The target is an ankyrin repeat-containing domain protein from Hypocreomycetidae.

Target sequence: MDPDNDRFPLHTAAREGRATVAEALLKADPKLSQRKDDDGRFPIHWAASSNNLDIMLLLANQRSFDADVQDDSGWSPLMISASVPDSEAILKLLIQRDADINLKNTSGQVNTPLTSPPQPLHG

Starting minibinder: SPPPPSDEEMERIFRQILTVVVAVNGGKVDKKKLKKAAENQFDAFGVPESRKKKLRKIFEEILEELLAQ

Every structure and outcome we discuss is computed, and none has been confirmed by experiment.

## Trial 1: I17K, A44I

We begin with two light contacts: binder Ile17 grazes target Ala82 and Leu91, and binder Ala44 grazes target Trp75 and Met79. Given I17K and A44I, binding is expected to fall far short of the parent sequence, our starting design. No reliable pose emerges, perhaps because lysine brings charge to a nonpolar patch.

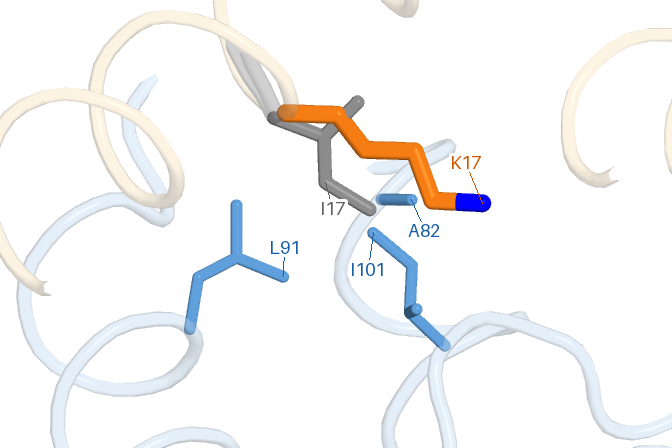
I17K overlaid on the parent pose, with the old side chain gray, the new one orange, and target Ala82, Leu91 and Ile101 blue. Here and below, any dashes link polar atoms that lie close in one sampled model; the text counts only contacts that most of the models share.

## Trial 2: K31L

Lys31, on binder helix 2, has no lasting target contact. The K31L variant is predicted to bind more strongly, and becomes the parent sequence. The pose shifts, but leucine makes no lasting contact either, so the gain is unexplained.

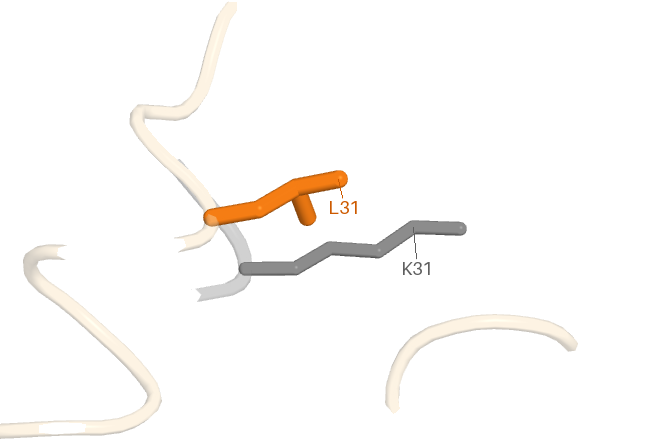
K31L, with no target residue near enough to draw.

## Trial 3: I13L, N40D, F45S

Binder Ile13 rests on target Ala82 and Ser83, and binder Phe45 on target Trp75 and Ser83. Binder Asn40 hydrogen-bonds to the target's Asn102 backbone and touches its Lys104. With I13L, N40D and F45S in place, predicted binding falls sharply. There is no dependable pose; losing the aromatic ring is one possible cause.

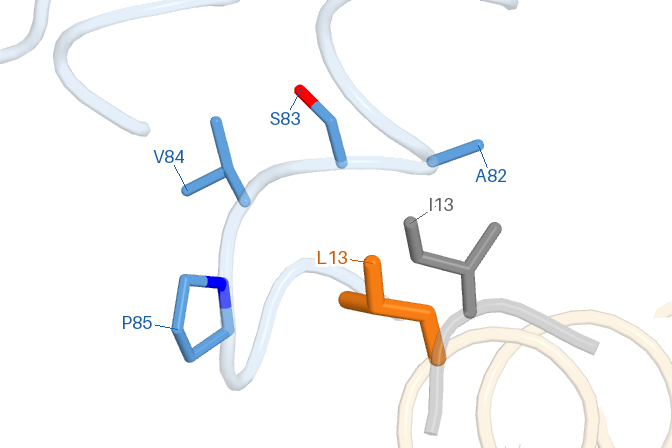
I13L overlaid on the parent pose, beside target Ala82 through Pro85.

## Trial 4: V24E, K33E

Binder Val24 lies against target Ile95, while binder Lys33 brushes target Ile101 and Asn102. Together, V24E and K33E are modelled to bind far less tightly. Binder Glu24 hydrogen-bonds to target Gln96, but Glu33 finds no steady partner, and the binder shifts, losing packing against target Glu88, Ile101 and Ser83. One hydrogen bond probably cannot repay that.

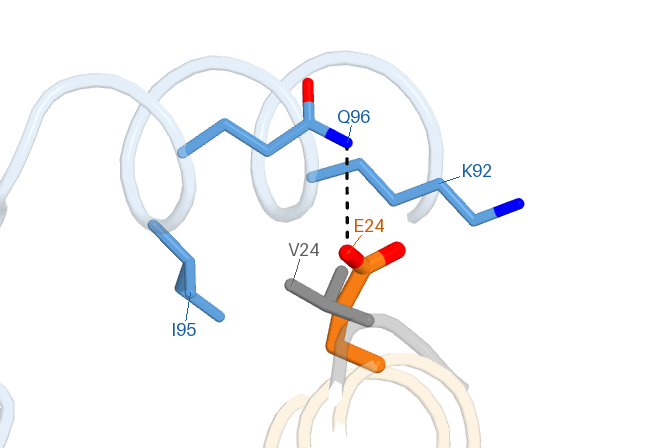
V24E beside target Lys92, Ile95 and Gln96.

## Trial 5: R12L, V20I, N40Y

Binder Arg12 bonds to the target's Ser83 backbone and touches its Pro85. Binder Val20 nestles among target Glu88, Leu91, Lys92 and Ile95, and binder Asn40 meets target Asn102 and Lys104. Given R12L, V20I and N40Y, we expect far weaker binding. No convincing pose forms, possibly through lost hydrogen bonds or crowding.

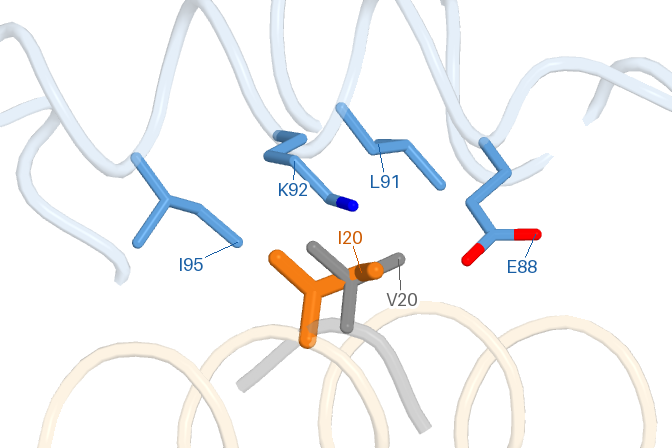
V20I among target Glu88, Leu91, Lys92 and Ile95.

## Trial 6: I17K

Ile17, on binder helix 1, now leans on target Leu78 and Ala82. The I17K variant is predicted to bind much more weakly than the parent sequence. This mutation alone leaves the pose uncertain, suggesting that the nonpolar patch cannot accommodate a charge.

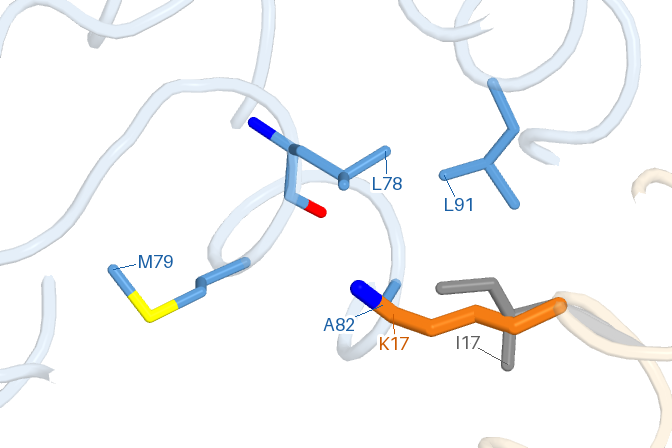
I17K overlaid on the parent pose, near target Leu78, Met79, Ala82 and Leu91.

## Trial 7: K33E, A44V, I58T

Binder Lys33 skims target Ile101 and Asn102, binder Ala44 touches target Asn105, and Ile58, on binder helix 3, has no steady target contact. With K33E, A44V and I58T in place, computed binding rises, and we keep all three.

Binder Glu33 hydrogen-bonds to target Asn102, and binder Val44 adds target Trp75 and Met79, plausibly covering more hydrophobic surface. Binder Thr58 stays unengaged, and binder Asn40 moves its bond to target Leu103's backbone. We cannot apportion the credit here.

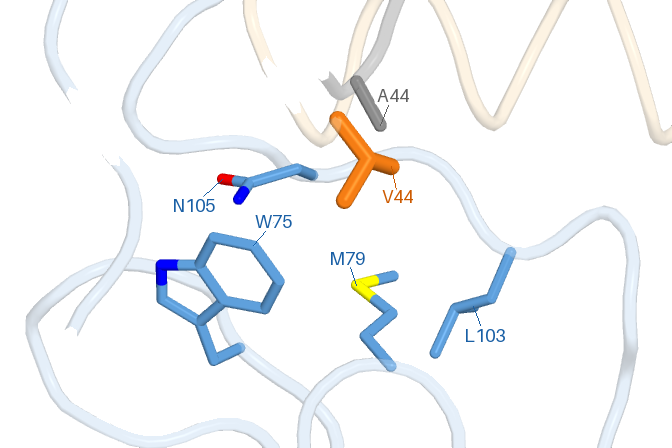
A44V beside target Trp75, Met79, Leu103 and Asn105.

## Trial 8: Q16K

Gln16, on binder helix 1, hydrogen-bonds to the target backbone at Ala82, Val84, Asp86 and Ser87, and to that serine's side chain. Taken alone, Q16K is predicted to weaken binding greatly, with no trustworthy pose. An amide both donates and accepts hydrogen bonds; lysine only donates, so it probably cannot sustain this network.

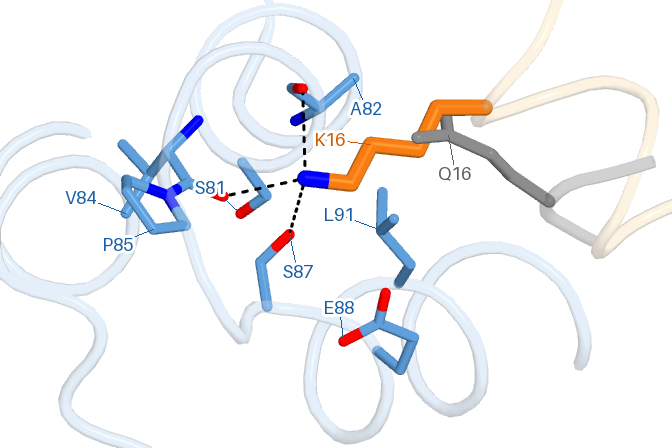
Q16K near target Ala82, Val84, Ser87 and Glu88.

## Trial 9: I17E, N40M, G46A

Binder Ile17 touches target Ala82, binder Asn40 engages target Asn102 and Leu103, and Gly46, in a binder loop, has no regular partner. Given I17E, N40M and G46A, binding is expected to fall far below the parent sequence. The pose is unresolved; burying a charge and losing an amide are both plausible causes.

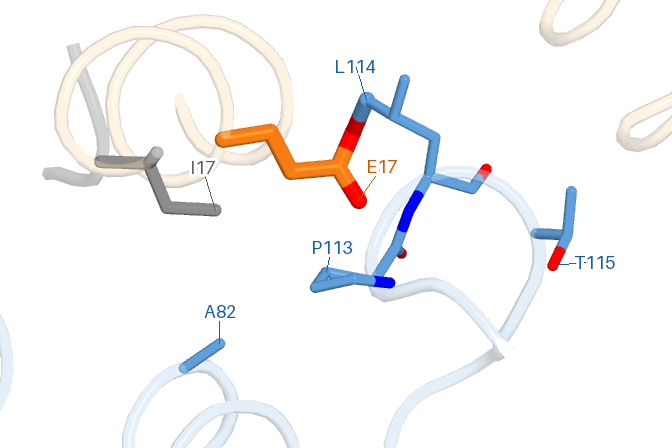
I17E near target Ala82, Pro113, Leu114 and Thr115.

## Trial 10: V21S, A37V, N40E

Binder Val21 grazes target Ile95. Binder Ala37 sits on target Ile101 and bonds through its own backbone to target Asn102, while binder Asn40 holds target Leu103's backbone. The V21S, A37V, N40E variant is predicted to bind far more weakly. No pose is credible, perhaps because added bulk and charge disturb the fit along this target loop.

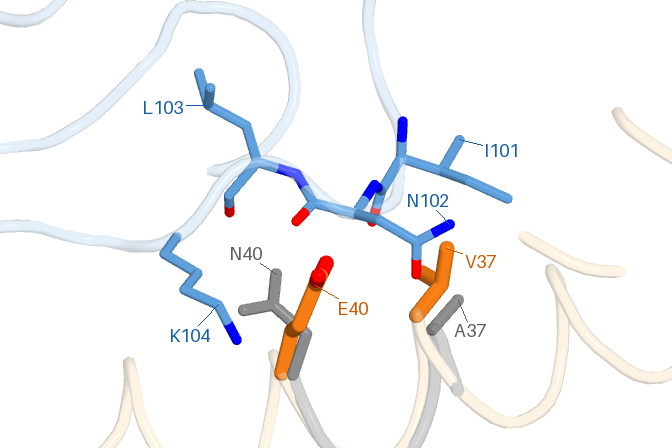
N40E and A37V overlaid on the parent pose, beside target Ile101 through Lys104.

## Trial 11: T19L

Thr19, on binder helix 1, only just reaches target Glu88. With T19L in place, modelled binding falls. Leucine makes the same glancing contact, so the contacts do not explain the loss.

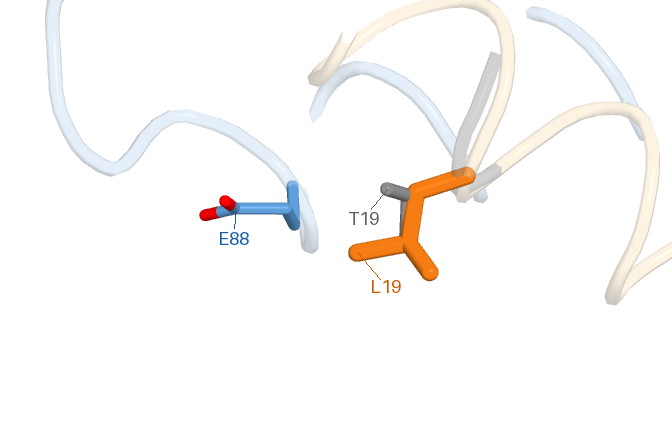
T19L beside target Glu88.

## Trial 12: Q41I

Gln41, on binder helix 2, has no consistent target contact. Taken alone, Q41I is predicted to tighten binding, so it joins the parent sequence. Isoleucine reaches target Met79, as binder Phe45 now does, and binder Asn40 gains a bond to target Ile101's backbone. The likely benefit is a fuller hydrophobic cluster around the methionine.

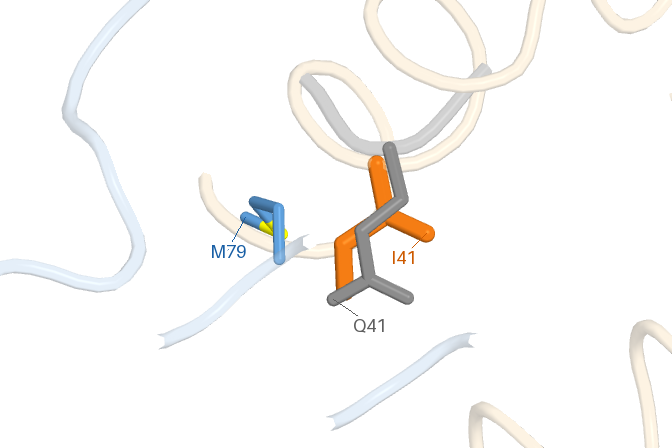
Q41I beside target Met79.

## Trial 13: A37N

Binder Ala37 tucks against target Ile101, its backbone bonded to target Asn102. Given A37N, the variant is expected to trail the parent sequence by a wide margin. It finds no reliable pose, suggesting that this close approach needs a small side chain.

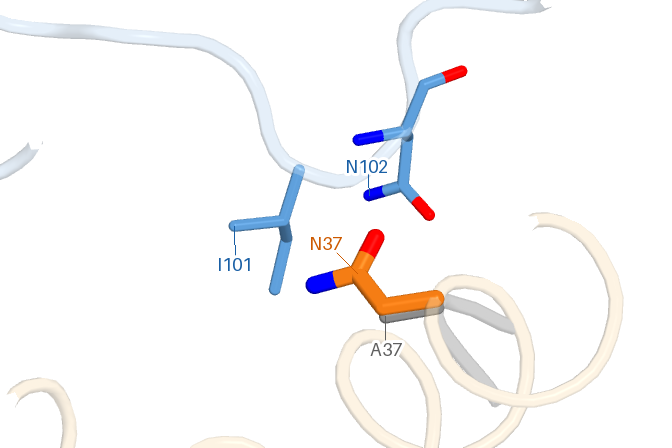
A37N overlaid on the parent pose, beside target Ile101 and Asn102.

## Trial 14: A37L, V44P

Binder Ala37 has those same partners, and binder Val44 covers target Trp75, Met79 and Asn105. The A37L, V44P variant is predicted to show much weaker binding. Leucine disengages, proline keeps only target Met79, and binder Asn40 loses both bonds to the target backbone. Leucine may be too large, and proline may distort the helix.

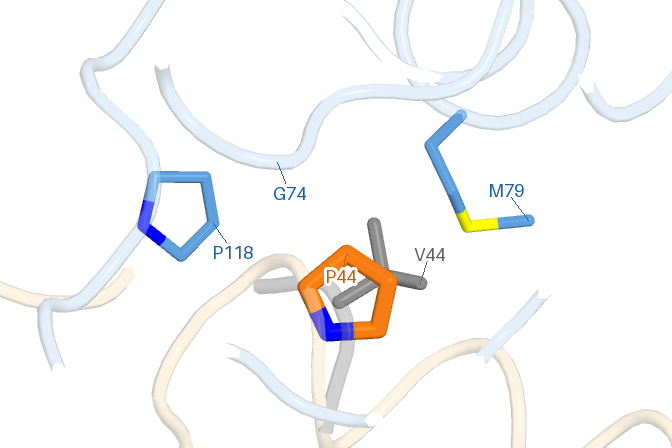
V44P near target Gly74, Met79 and Pro118, with the old binder overlaid on the new pose.

## Trial 15: F45L

Phe45, ending binder helix 2, presses against target Trp75, Met79 and Ser83. With F45L in place, computed binding drops steeply, and the pose becomes uncertain. Leucine is hydrophobic too, so the ring's size and flat shape probably matter.

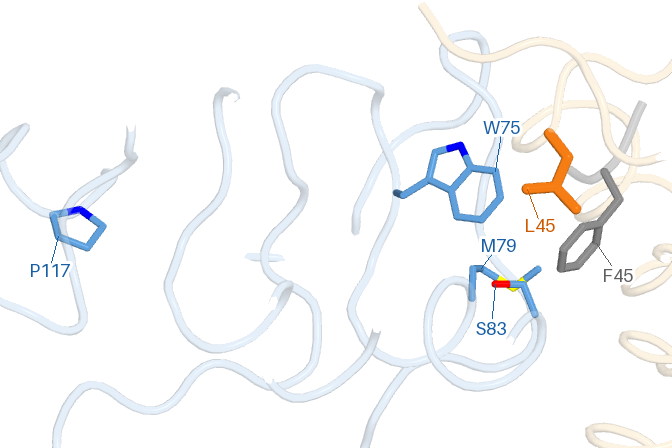
F45L among target Trp75, Met79, Ser83 and Pro117.

## Trial 16: V24I, V44A, L55N

Binder Val24 touches target Ile95 and Gln96, and binder Val44 target Trp75, Met79 and Asn105. Leu55, on binder helix 3, lacks steady target contact. Together, V24I, V44A and L55N are modelled to bind far less tightly.

Isoleucine adds target Lys92, but alanine keeps only target Met79, and the shifted binder loses bonds to target Asn102. Binder Asn55 stays off the interface, though it might unsettle the fold.

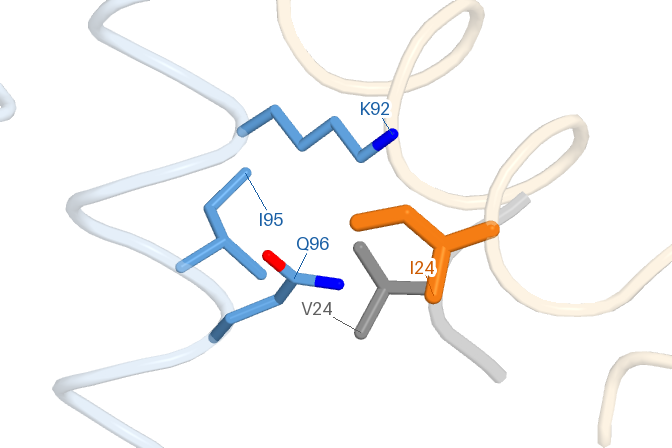
V24I beside target Lys92, Ile95 and Gln96.

## Trial 17: I13A, G26E

Binder Ile13 contacts target Ala82 and Ser83, while Gly26, in a binder loop, has no stable partner. Given I13A and G26E, the variant is expected to surpass the parent sequence in binding, and both carry forward.

Alanine retains target Ala82, glutamate makes no steady contact, and binder Ile17 gains target Leu91, although binder Phae45 leaves target Met79. A smaller side chain may let helix 1 settle better, but neither mutation is tested alone.

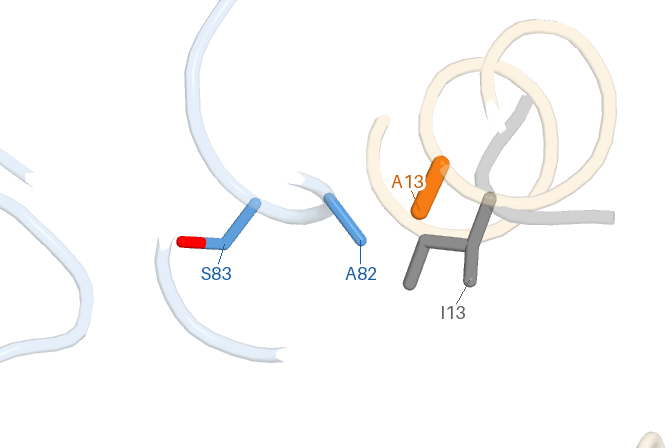
I13A beside target Ala82 and Ser83.

## Trial 18: V44A

Binder Val44 now spans target Trp75 and Met79. The V44A variant is predicted to bind far more weakly. Alanine loses the tryptophan and the pose shifts, costing helix 1 contacts with target Glu88, Leu91 and Gln96. Valine's bulk seems to brace the wider interface.

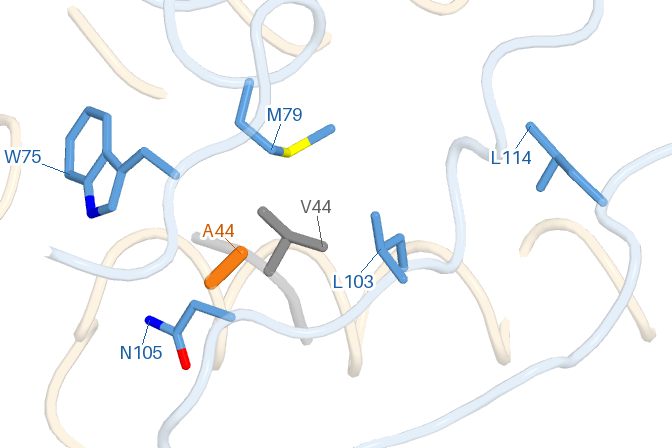
V44A near target Trp75, Met79, Leu103 and Asn105.

## Trial 19: A13E, F45A

Binder Ala13 touches target Ala82, and binder Phe45 meets target Trp75, Ser83 and Leu121. With A13E and F45A in place, predicted binding plunges, leaving no dependable pose. Removing the ring could suffice, as F45L suggests, though the new charge may contribute.

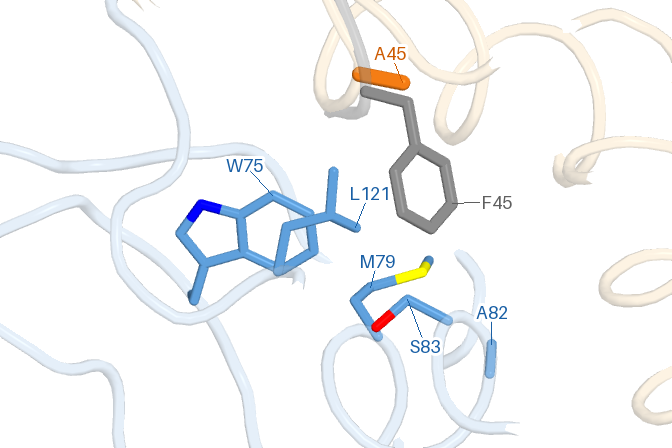
F45A overlaid on the parent pose, near target Trp75, Met79, Ser83 and Leu121.

## What this target wants

The best design comes from trial 17 and carries I13A, G26E, K31L, K33E, Q41I, A44V and I58T. It is predicted to bind far better than the start, with a confidently modelled interface.

Final sequence: SPPPPSDEEMERAFRQILTVVVAVNEGKVDLKELKKAAENIFDVFGVPESRKKKLRKTFEEILEELLAQ

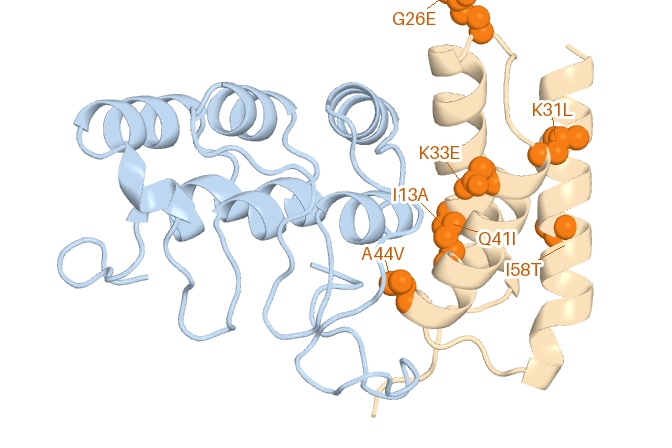
The final complex, with the target pale blue, the binder pale orange and side chains changed from the start as orange spheres.

On binder helix 1, the predictions favor Gln16 bonding to the target backbone from Ala82 to Ser87, and nonpolar Ile17 against target Ala82 and Leu91. Binder Arg12, Ala13, Val20 and Val24 complete that face, although we only see them changed in combination.

On binder helix 2, they favor a small Ala37 and, less certainly, the Asn40 amide along the target's Ile101 to Leu103 loop. Around target Trp75 and Met79, they favor branched hydrophobic residues at binder positions 41 and 44, and an aromatic ring at 45.

They argue against charge at binder position 17, lysine at 16, leucine at 19, extra bulk at 37, and smaller side chains at 44 or 45.